# Variants of a minibinder against an AsnC-type transcription regulator

The target is an AsnC-type transcription regulator from Lactobacillaceae.

Target sequence: MDKTDLKILNALQADARISLKALADQCFISSPAISARITRLKKSGIIRDYQANLNFEKLNYHIKAYIQLQLEPTQKERFYPFVAGIPNILECDCITGEYSQILKVIFESTQALDEFVNQLQTFGKTSTQIVFSTSVPNRGLTLPDDHDMSKINH

Starting binder sequence: SRSERLMRALYEELYRSLPESDRRLASFPYRNYVKFGGTREQARNVYRFFYEIGKDVPGARGIFEALARELF

Structure prediction before any mutation:
């Protein structure tokens, strides 16, 4: 991982549709050299995929919430397949503390959220926090200078 | 599509055959499957959940087999 790779990763996080020519110009290398680096970054698993970052409010998904769940041990085998099949769940993570799972969800209304929470309660106790506002939206992480990355190569 | 028809048949058989608590659990993923017009991967996820709750339902066995051939 070098400075050029970091520039490519930061540029892609800002605009995944940036052209190879624009990247090449920014990095002062050829377009084929950019393409080769992107291929390596994908093959190594550093770049997982490309996804559009959507404004769900404009798509009538007005309710963003976080749901913590204390998953009952007897419900584990049913839980993971259940949540995997529900597109309103943007993330589901195993966490530490009193609750063992946290779900980031998006719904059209509080009524839709309530219906889902009632289903989740089959699997254990829940605690729901509806998001009022988001001061920092979903975004990439600007990767730091060589100073931090050089520790990996030394 | 054939996978959509098979998924509906599977849901209806599970709804008929499962106890009320499991029946309710099946309805939410099925409604979302219908509403969102799911991708192949989304259909595979719903299949896996239905299999977990309905694998011992005798009337569903042939539907599971046919649907698995479509999805996997």
């Amino acid at each position: 991982m070098d400075k050029t790779d970091l520039k490519i990763l930061n540029a892609l996080q800002a605009d995944a549709r940036i052209s190879l020519k624009a990247l090449a110009d920014q990095c002062f290398i050829s377009s084929p050299a950019i393409s080769a680096r992107i291929t390596r970054l994908k093959k190594s698993g550093i770049i997982r995929d490309y996804q559009a970052n959507l404004n769900f409010e404009k798509l009538n998904y007005h309710i963003k919430a976080y749901i913590q769940l204390q998953l009952e041990p007897t419900q584990k085998e049913r839980f993971y397949p259940f949540v995997a099949g529900i597109p309103n769940i943007l993330e589901c993570d195993c966490i530490t503390g009193e609750y063992s799972q946290i779900l980031k969800v998006i719904f059209e209304s509080t009524q839709a959220l309530d219906e889902f929470v009632n289903q989740l309660q089959t699997f254990g106790k829940t605690s729901t926090q509806i998001v009022f506002s988001t001061s920092v939206p979903n975004r990439g992480l600007t990767l730091p200078d060589d100073h931090d990355m050089s520790k990996i190569n030394h | 599509s054939r996978s959509e028809r098979l998924m509906r048949a599977l849901y209806e058989e599970l709804y008929r055959s499962l106890p009320e608590s499991d029946r309710r659990l099946a309805s939410f993923p099925y409604r979302n499957y219908v509403k969102f017009g799911g991708t192949r991967e989304q259909a595979r996820n719903v299949y896996r959940f239905f299999y977990e709750i309905g694998k011992d339902v005798p009337g569903a066995r042939g539907i599971f087999e046919a649907l698995a051939r479509e999805l996997f």

All structures and binding outcomes described here are computed predictions, not measurements.

## 1. Serine in place of Phe49, valine in place of Ile53

Both swaps lie in helix 3 of the starting binder, the first template, where Phe49 rests against target Pro81 and Phe82, and Ile53 against target Arg78. Predicted binding is weaker, and the template is kept. The mutant cannot be placed reliably on the target. Lost nonpolar surface is a likely cause, though the two swaps cannot be judged separately.

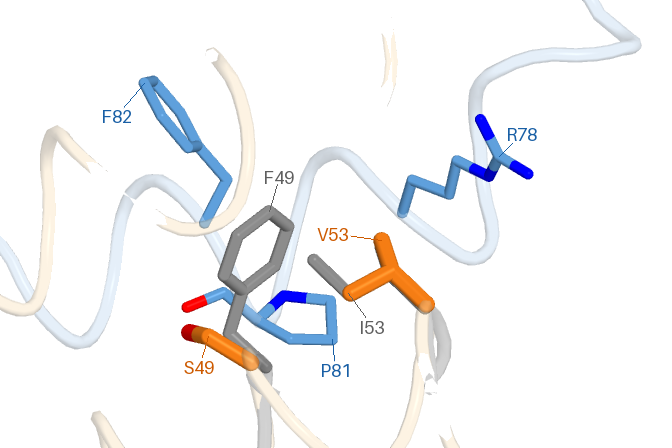
Serine in place of Phe49 and valine in place of Ile53, overlaid on the template's pose, with old side chains gray, new ones orange, and target Arg78, Pro81 and Phe82 blue. These views use one predicted model apiece and draw its polar contacts as dashes; the discussion ignores those that don't recur across predictions.

## 2. Histidine in place of Arg24, isoleucine in place of Phe49

Binder Arg24, in helix 2, grazes target Gln119, while Phe49 meets target Pro81 and Phe82. The pair is predicted to impair binding. No dependable pose emerges. Branched isoleucine may be a poor substitute for a flat ring, but the histidine could also be responsible.

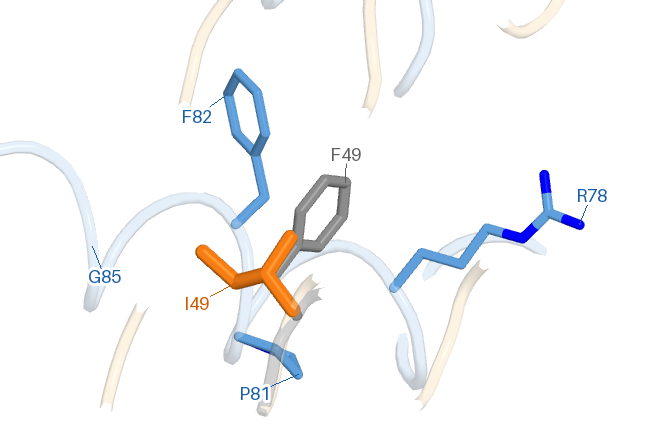
Isoleucine in place of Phe49, overlaid on the template's pose near target Arg78, Pro81, Phe82 and Gly85.

## 3. Aspartate in place of Pro29, valine in place of Phe36

In binder helix 2, Pro29 touches target Phe82 and Phe36 lies against target Pro87. Predicted affinity is lower. The mutant's placement is uncertain. A charge beside an aromatic ring, reduced cover over Pro87, or both could account for the loss.

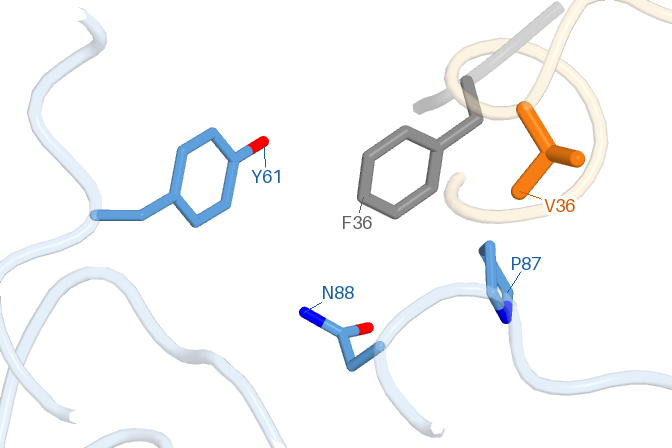
Valine in place of Phe36, overlaid on the template's pose near target Tyr61, Pro87 and Asn88.

## 4. Glutamate in place of Gln42

Gln42, in binder helix 3, makes only glancing contact with target Pro87. The swap weakens predicted binding and leaves no well-defined complex. Glutamate has nearly the shape of glutamine, which suggests that the added charge or the missing hydrogen-bond donor is the difficulty.

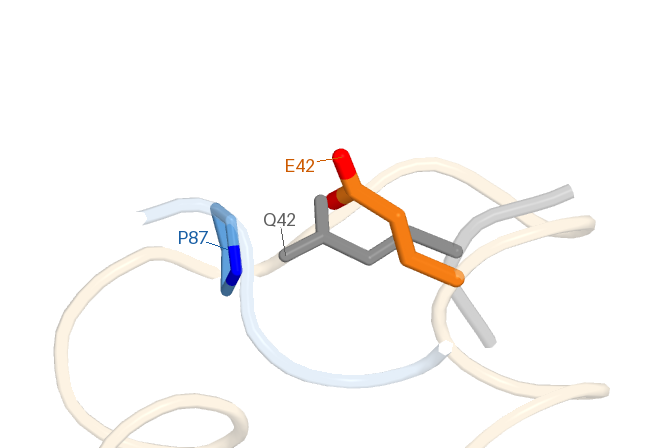
Glutamate in place of Gln42, beside target Pro87.

## 5. Arginine in place of Phe28

Phe28, in binder helix 2, sits among target Ile86, Glu115, Phe116 and Gln119. With arginine, predicted affinity is lower. The pose is too uncertain to assign contacts. Although Glu115 offers an opposite charge, this partly nonpolar site probably suits a ring better than a flexible, charged chain.

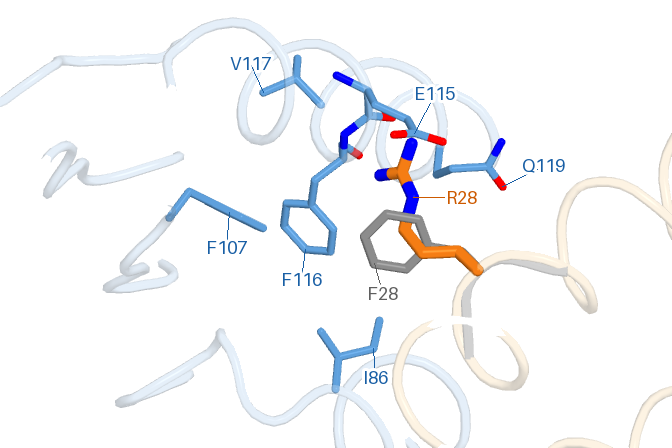
Arginine in place of Phe28, overlaid on the template's pose among target Ile86, Phe107, Glu115, Phe116 and Gln119.

## 6. Tyrosine in place of Phe28

This swap adds a hydroxyl to the ring that contacts target Ile86, Glu115, Phe116 and Gln119. Predicted binding is much stronger, and the mutant becomes the template. Tyr28 keeps those partners and adds target Phe82, while binder Pro29 gains target Ile86. A ring with a polar tip plausibly suits this mix of nonpolar and polar neighbours, although no hydrogen bond from the hydroxyl is evident.

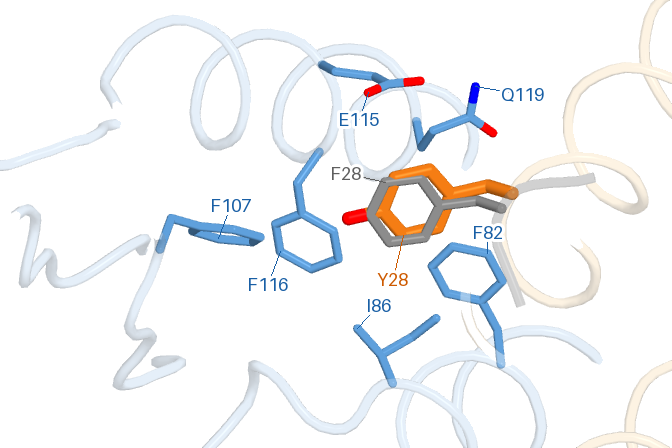
Tyrosine in place of Phe28, among target Phe82, Ile86, Phe107, Glu115, Phe116 and Gln119.

## 7. Threonine in place of Leu25, serine in place of Gln42

Leu25, in binder helix 2, nestles against target Phe82, Thr122 and Phe123. In this template, Gln42 hydrogen-bonds to the backbone of target Gly85 and leans on Pro87. Predicted affinity is far lower for the mutant. Thr25 only skims target Arg78, Phe82, Gln119 and Thr122, Ser42 has no lasting partner, and binder Pro29 loses target Ile86. Both new side chains seem too short, but their shares of the loss are unknown.

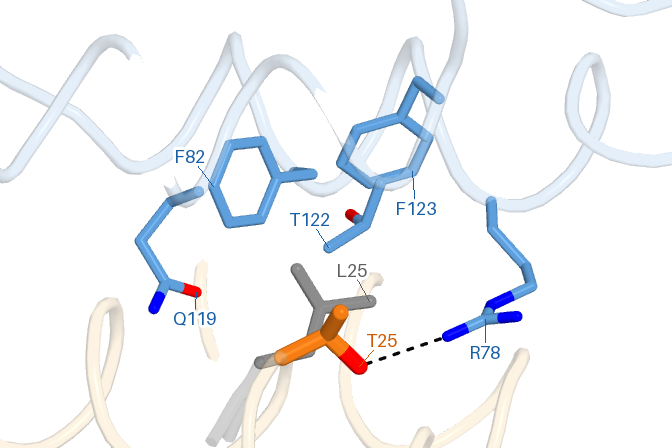
Threonine in place of Leu25, near target Arg78, Phe82, Gln119, Thr122 and Phe123.

## 8. Serine in place of Asn32

Asn32, in helix 2 of the template, brushes the target loop at Pro87 and Asn88. Serine is predicted to improve binding greatly and joins Tyr28 in the template. Ser32 lightly touches target Gly85, Ile86 and Pro87, and binder Phe36 now reaches target Asn88. Since serine itself makes little contact, its small size may let the loop settle against the helix.

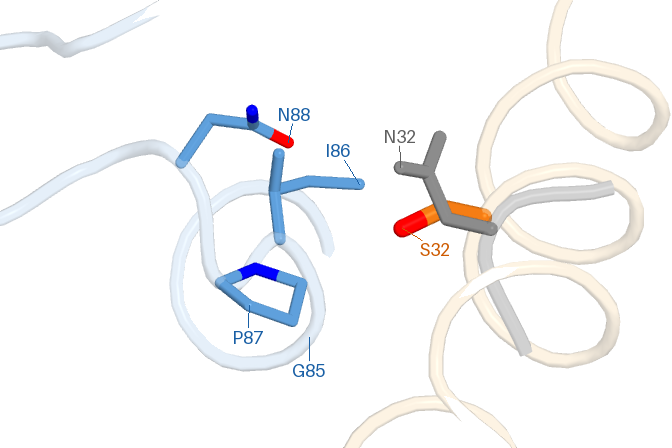
Serine in place of Asn32, beside target Gly85, Ile86, Pro87 and Asn88.

## 9. Tyrosine in place of Leu25

Binder Leu25 occupies the patch formed by target Phe82, Thr122 and Phe123. Predicted binding is much weaker with tyrosine. The new residue hydrogen-bonds to target Gln75 and contacts Arg78 and Thr122, but leaves both phenylalanines. The ring apparently does not fit where leucine does, and the polar bond does not compensate.

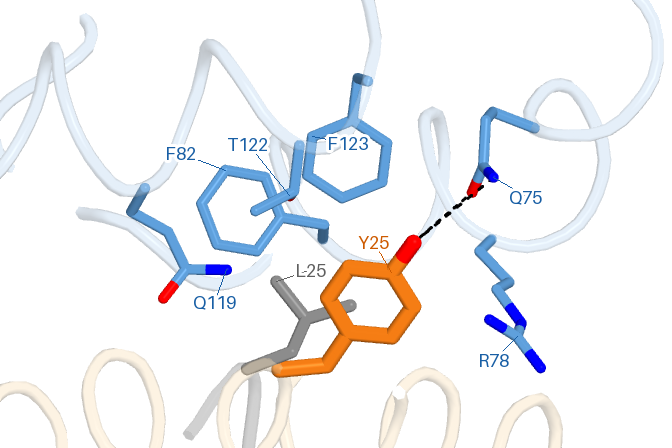
Tyrosine in place of Leu25, near target Gln75, Arg78, Phe82, Thr122 and Phe123.

## 10. Isoleucine in place of Phe36

Binder Phe36 covers target Pro87 and Asn88. This swap sharply lowers predicted affinity. Ile36 retains only Pro87, and binder Gln42 loses its own contact with that proline. A broad aromatic face, a common partner for proline rings, probably spans the loop better than a branched chain.

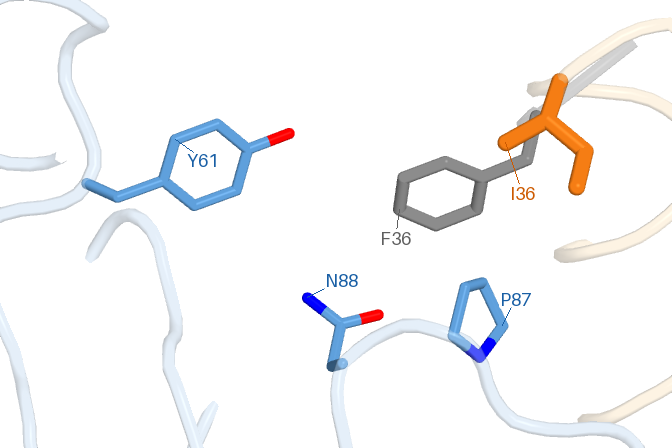
Isoleucine in place of Phe36, near target Tyr61, Pro87 and Asn88.

## 11. Glutamate in place of Ser32, isoleucine in place of Phe49

Binder Ser32 skims target Gly85, Ile86 and Pro87, while Phe49 here contacts target Arg78, Pro81 and Phe82. Together the swaps are predicted to impair binding severely. No reliable arrangement of the two proteins emerges. Glutamate may crowd the loop and isoleucine may cover less of the target helix, but neither is tested alone.

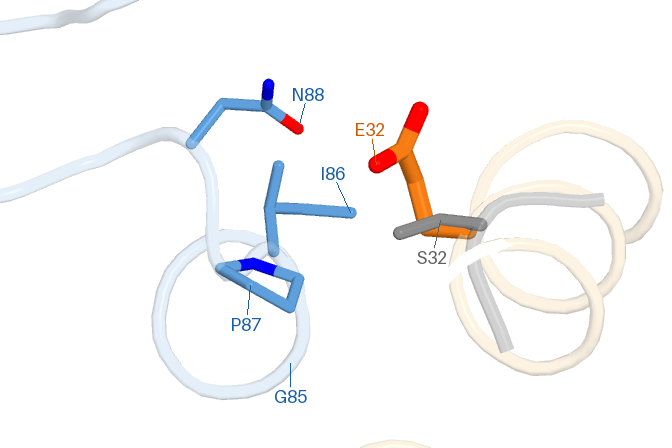
Glutamate in place of Ser32, overlaid on the template's pose beside target Gly85, Ile86, Pro87 and Asn88.

## 12. Proline in place of Ser21

Ser21, early in binder helix 2, has no consistent contact with the target. Predicted affinity is essentially unchanged, so the template keeps serine. Pro21 does meet target Thr122. Proline is often tolerated near the start of a helix, and this peripheral contact seems to add little by itself.

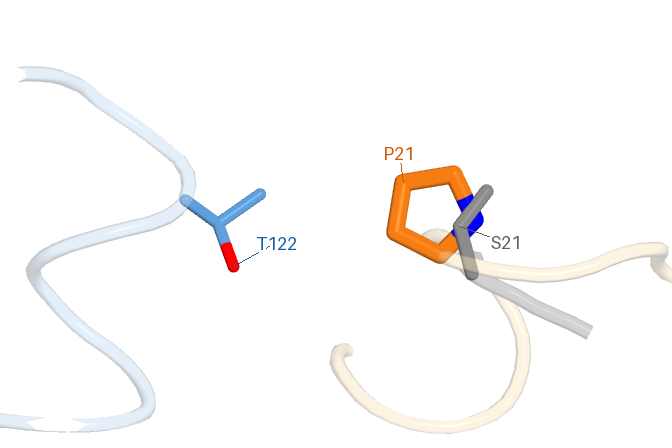
Proline in place of Ser21, beside target Thr122.

## 13. Leucine in place of Phe36

The swap replaces the binder ring lying over target Pro87 and Asn88. Predicted binding is far weaker. As with isoleucine, Leu36 holds Pro87 but not Asn88, and binder Gln42 slips off Pro87. The shared result for two differently branched chains suggests that hydrophobicity is not enough without the ring's size or flatness.

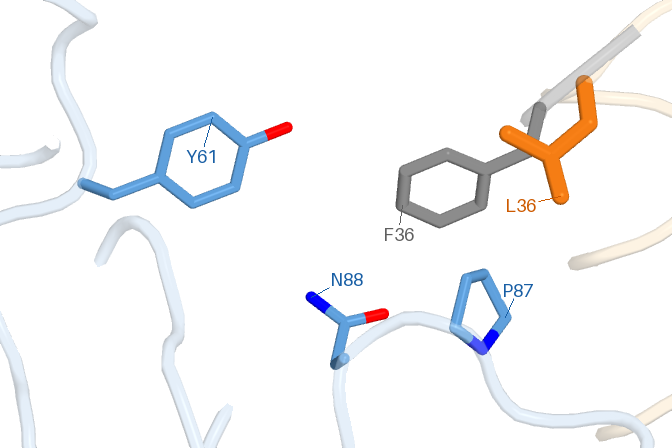
Leucine in place of Phe36, near target Tyr61, Pro87 and Asn88.

## 14. Alanine in place of Arg48

Arg48, in binder helix 3, only just reaches target Pro81. Predicted binding stays about the same, and the swap is not carried forward. Ala48 makes a similarly faint contact with Pro81, so the long, charged side chain appears to contribute little to the interface.

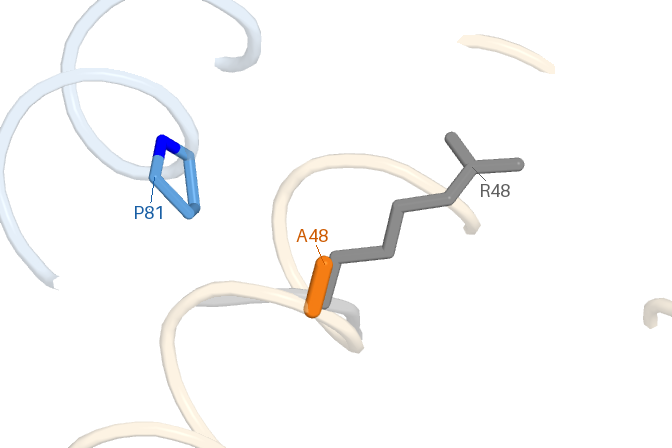
Alanine in place of Arg48, beside target Pro81.

## 15. Phenylalanine in place of Tyr28

In the current template, Tyr28 contacts target Ile86, Glu115, Phe116 and Gln119. Without its hydroxyl, predicted affinity is much lower. Phe28 keeps these partners and even adds target Phe107, while binder Phe49 loses target Arg78. The result agrees with mutant 6, but the contacts do not clearly explain the preference for tyrosine.

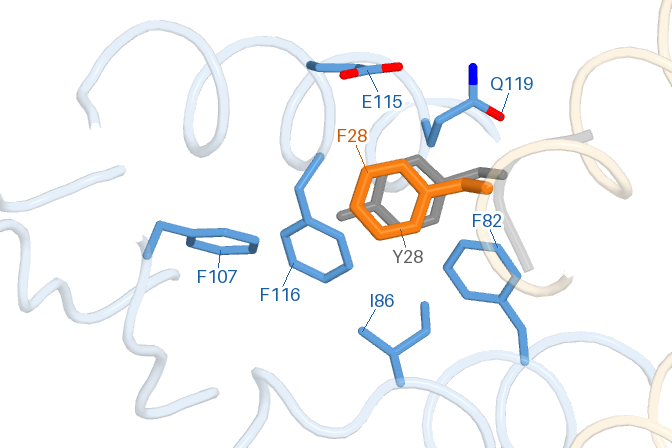
Phenylalanine in place of Tyr28, among target Phe82, Ile86, Phe107, Glu115, Phe116 and Gln119.

## 16. Proline in place of Ser21, threonine in place of Pro29

In binder helix 2, Ser21 lacks a steady partner and Pro29 rests on target Phe82 and Ile86. Predicted affinity is higher, and this mutant becomes the template. Pro21 meets target Thr122, while Thr29 only grazes Phe82 and Ile86. Binder Arg24 gains a hydrogen bond to target Thr122, Leu25 reaches target Gln119, and Tyr28 regains target Phe82, although binder Phe49 and Ile53 both lose target Arg78.

Because Pro21 alone is neutral, the gain probably comes from Thr29 or from the combination. Removing a mid-helix proline may let helix 2 sit more favourably on the target.

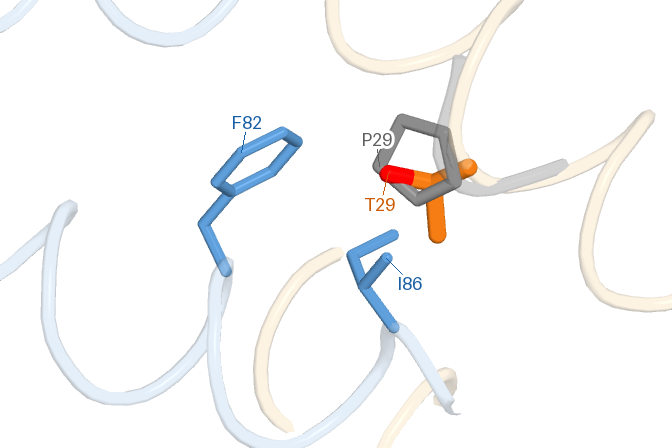
Threonine in place of Pro29, near target Phe82 and Ile86.

## 17. Methionine in place of Leu25

Binder Leu25 now contacts target Phe82, Gln119, Thr122 and Phe123. Methionine is predicted to impair binding substantially. Met25 keeps only Thr122 and Phe123. Taken with the threonine and tyrosine mutants, this suggests that the site selects for leucine's particular size and branched shape.

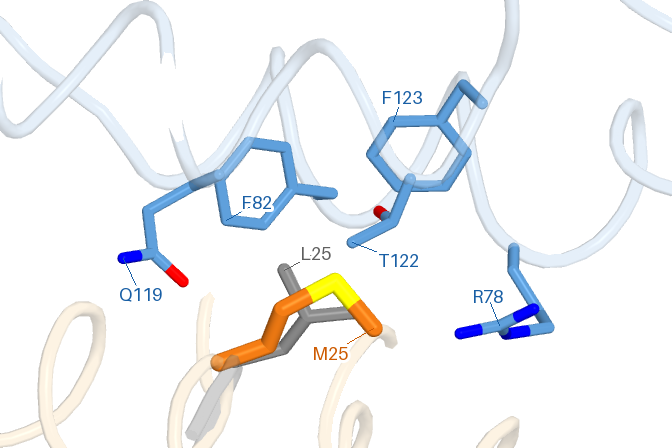
Methionine in place of Leu25, near target Arg78, Phe82, Gln119, Thr122 and Phe123.

## 18. Valine in place of Arg24, tyrosine in place of Phe49

Binder Arg24 hydrogen-bonds to target Thr122, and Phe49 lies on target Pro81 and Phe82. The mutant's predicted binding is much weaker. Val24 merely brushes target Gln119, and binder Leu25 loses target Thr122, whereas Tyr49 preserves the old ring's contacts. The losses around Thr122 may be responsible, but a cost from placing a hydroxyl on a nonpolar patch cannot be excluded.

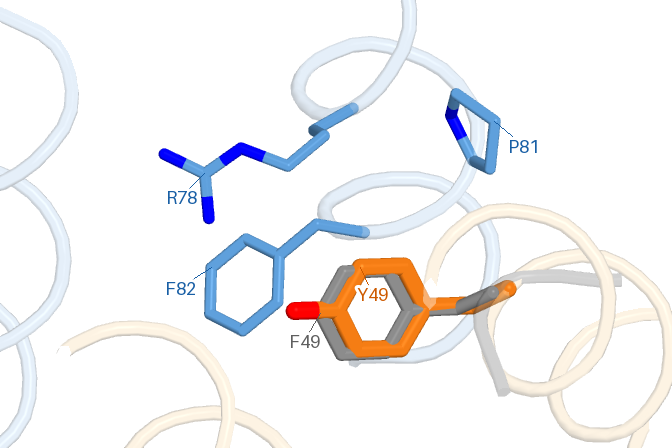
Tyrosine in place of Phe49, near target Arg78, Pro81 and Phe82.

## Final design and what the predictions favour

Mutant 16 is the best of the series. It differs from the starting binder by Pro21, Tyr28, Thr29 and Ser32, and its predicted binding is far stronger, with a confidently modelled interface.

Final binder sequence: SRSERLMRALYEELYRSLPEPDRRLASYTYRSYVKFGGTREQARNVYRFFYEIGKDVPGARGIFEALARELF

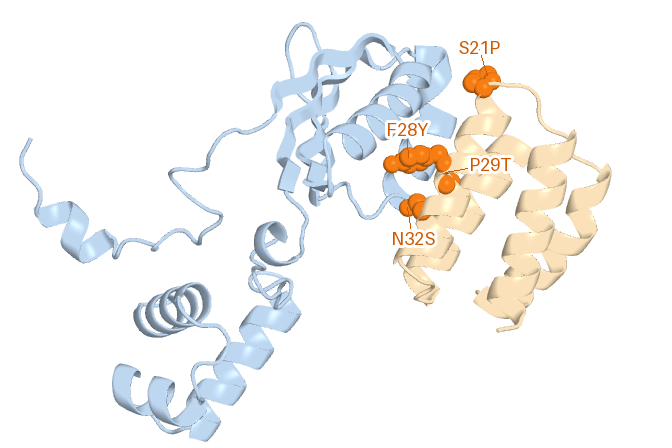
The whole final complex, with the target pale blue, the binder pale orange, and side chains that differ from the start as orange spheres.

The predictions favour an interface carried mainly by binder helix 2. They call for leucine at 25 against target Phe82, Thr122 and Phe123, tyrosine at 28 among target Ile86, Glu115, Phe116 and Gln119, and phenylalanine at 36 over target Pro87 and Asn88. A small serine is preferred at 32, facing that loop, and threonine at 29 is favoured when paired with proline at 21.

In helix 3, the predictions support a neutral glutamine at 42, which bonds to the backbone of target Gly85. They also support phenylalanine at 49 on target Pro81 and Phe82, though only through double mutants. Binder Asp22, Arg31 and Lys35 form modelled salt bridges with target Arg78, Glu115 and Glu108, respectively, and binder Asn45 bonds to the backbone of target Ala84, but none of these is varied. Position 48 tolerates alanine.

The predictions argue against smaller, bulkier or unbranched replacements for Leu25, aliphatic chains at 36, and loss of the hydroxyl at 28. They also disfavour arginine at 28, glutamate at 42 and, less certainly, acidic residues at 29 and 32.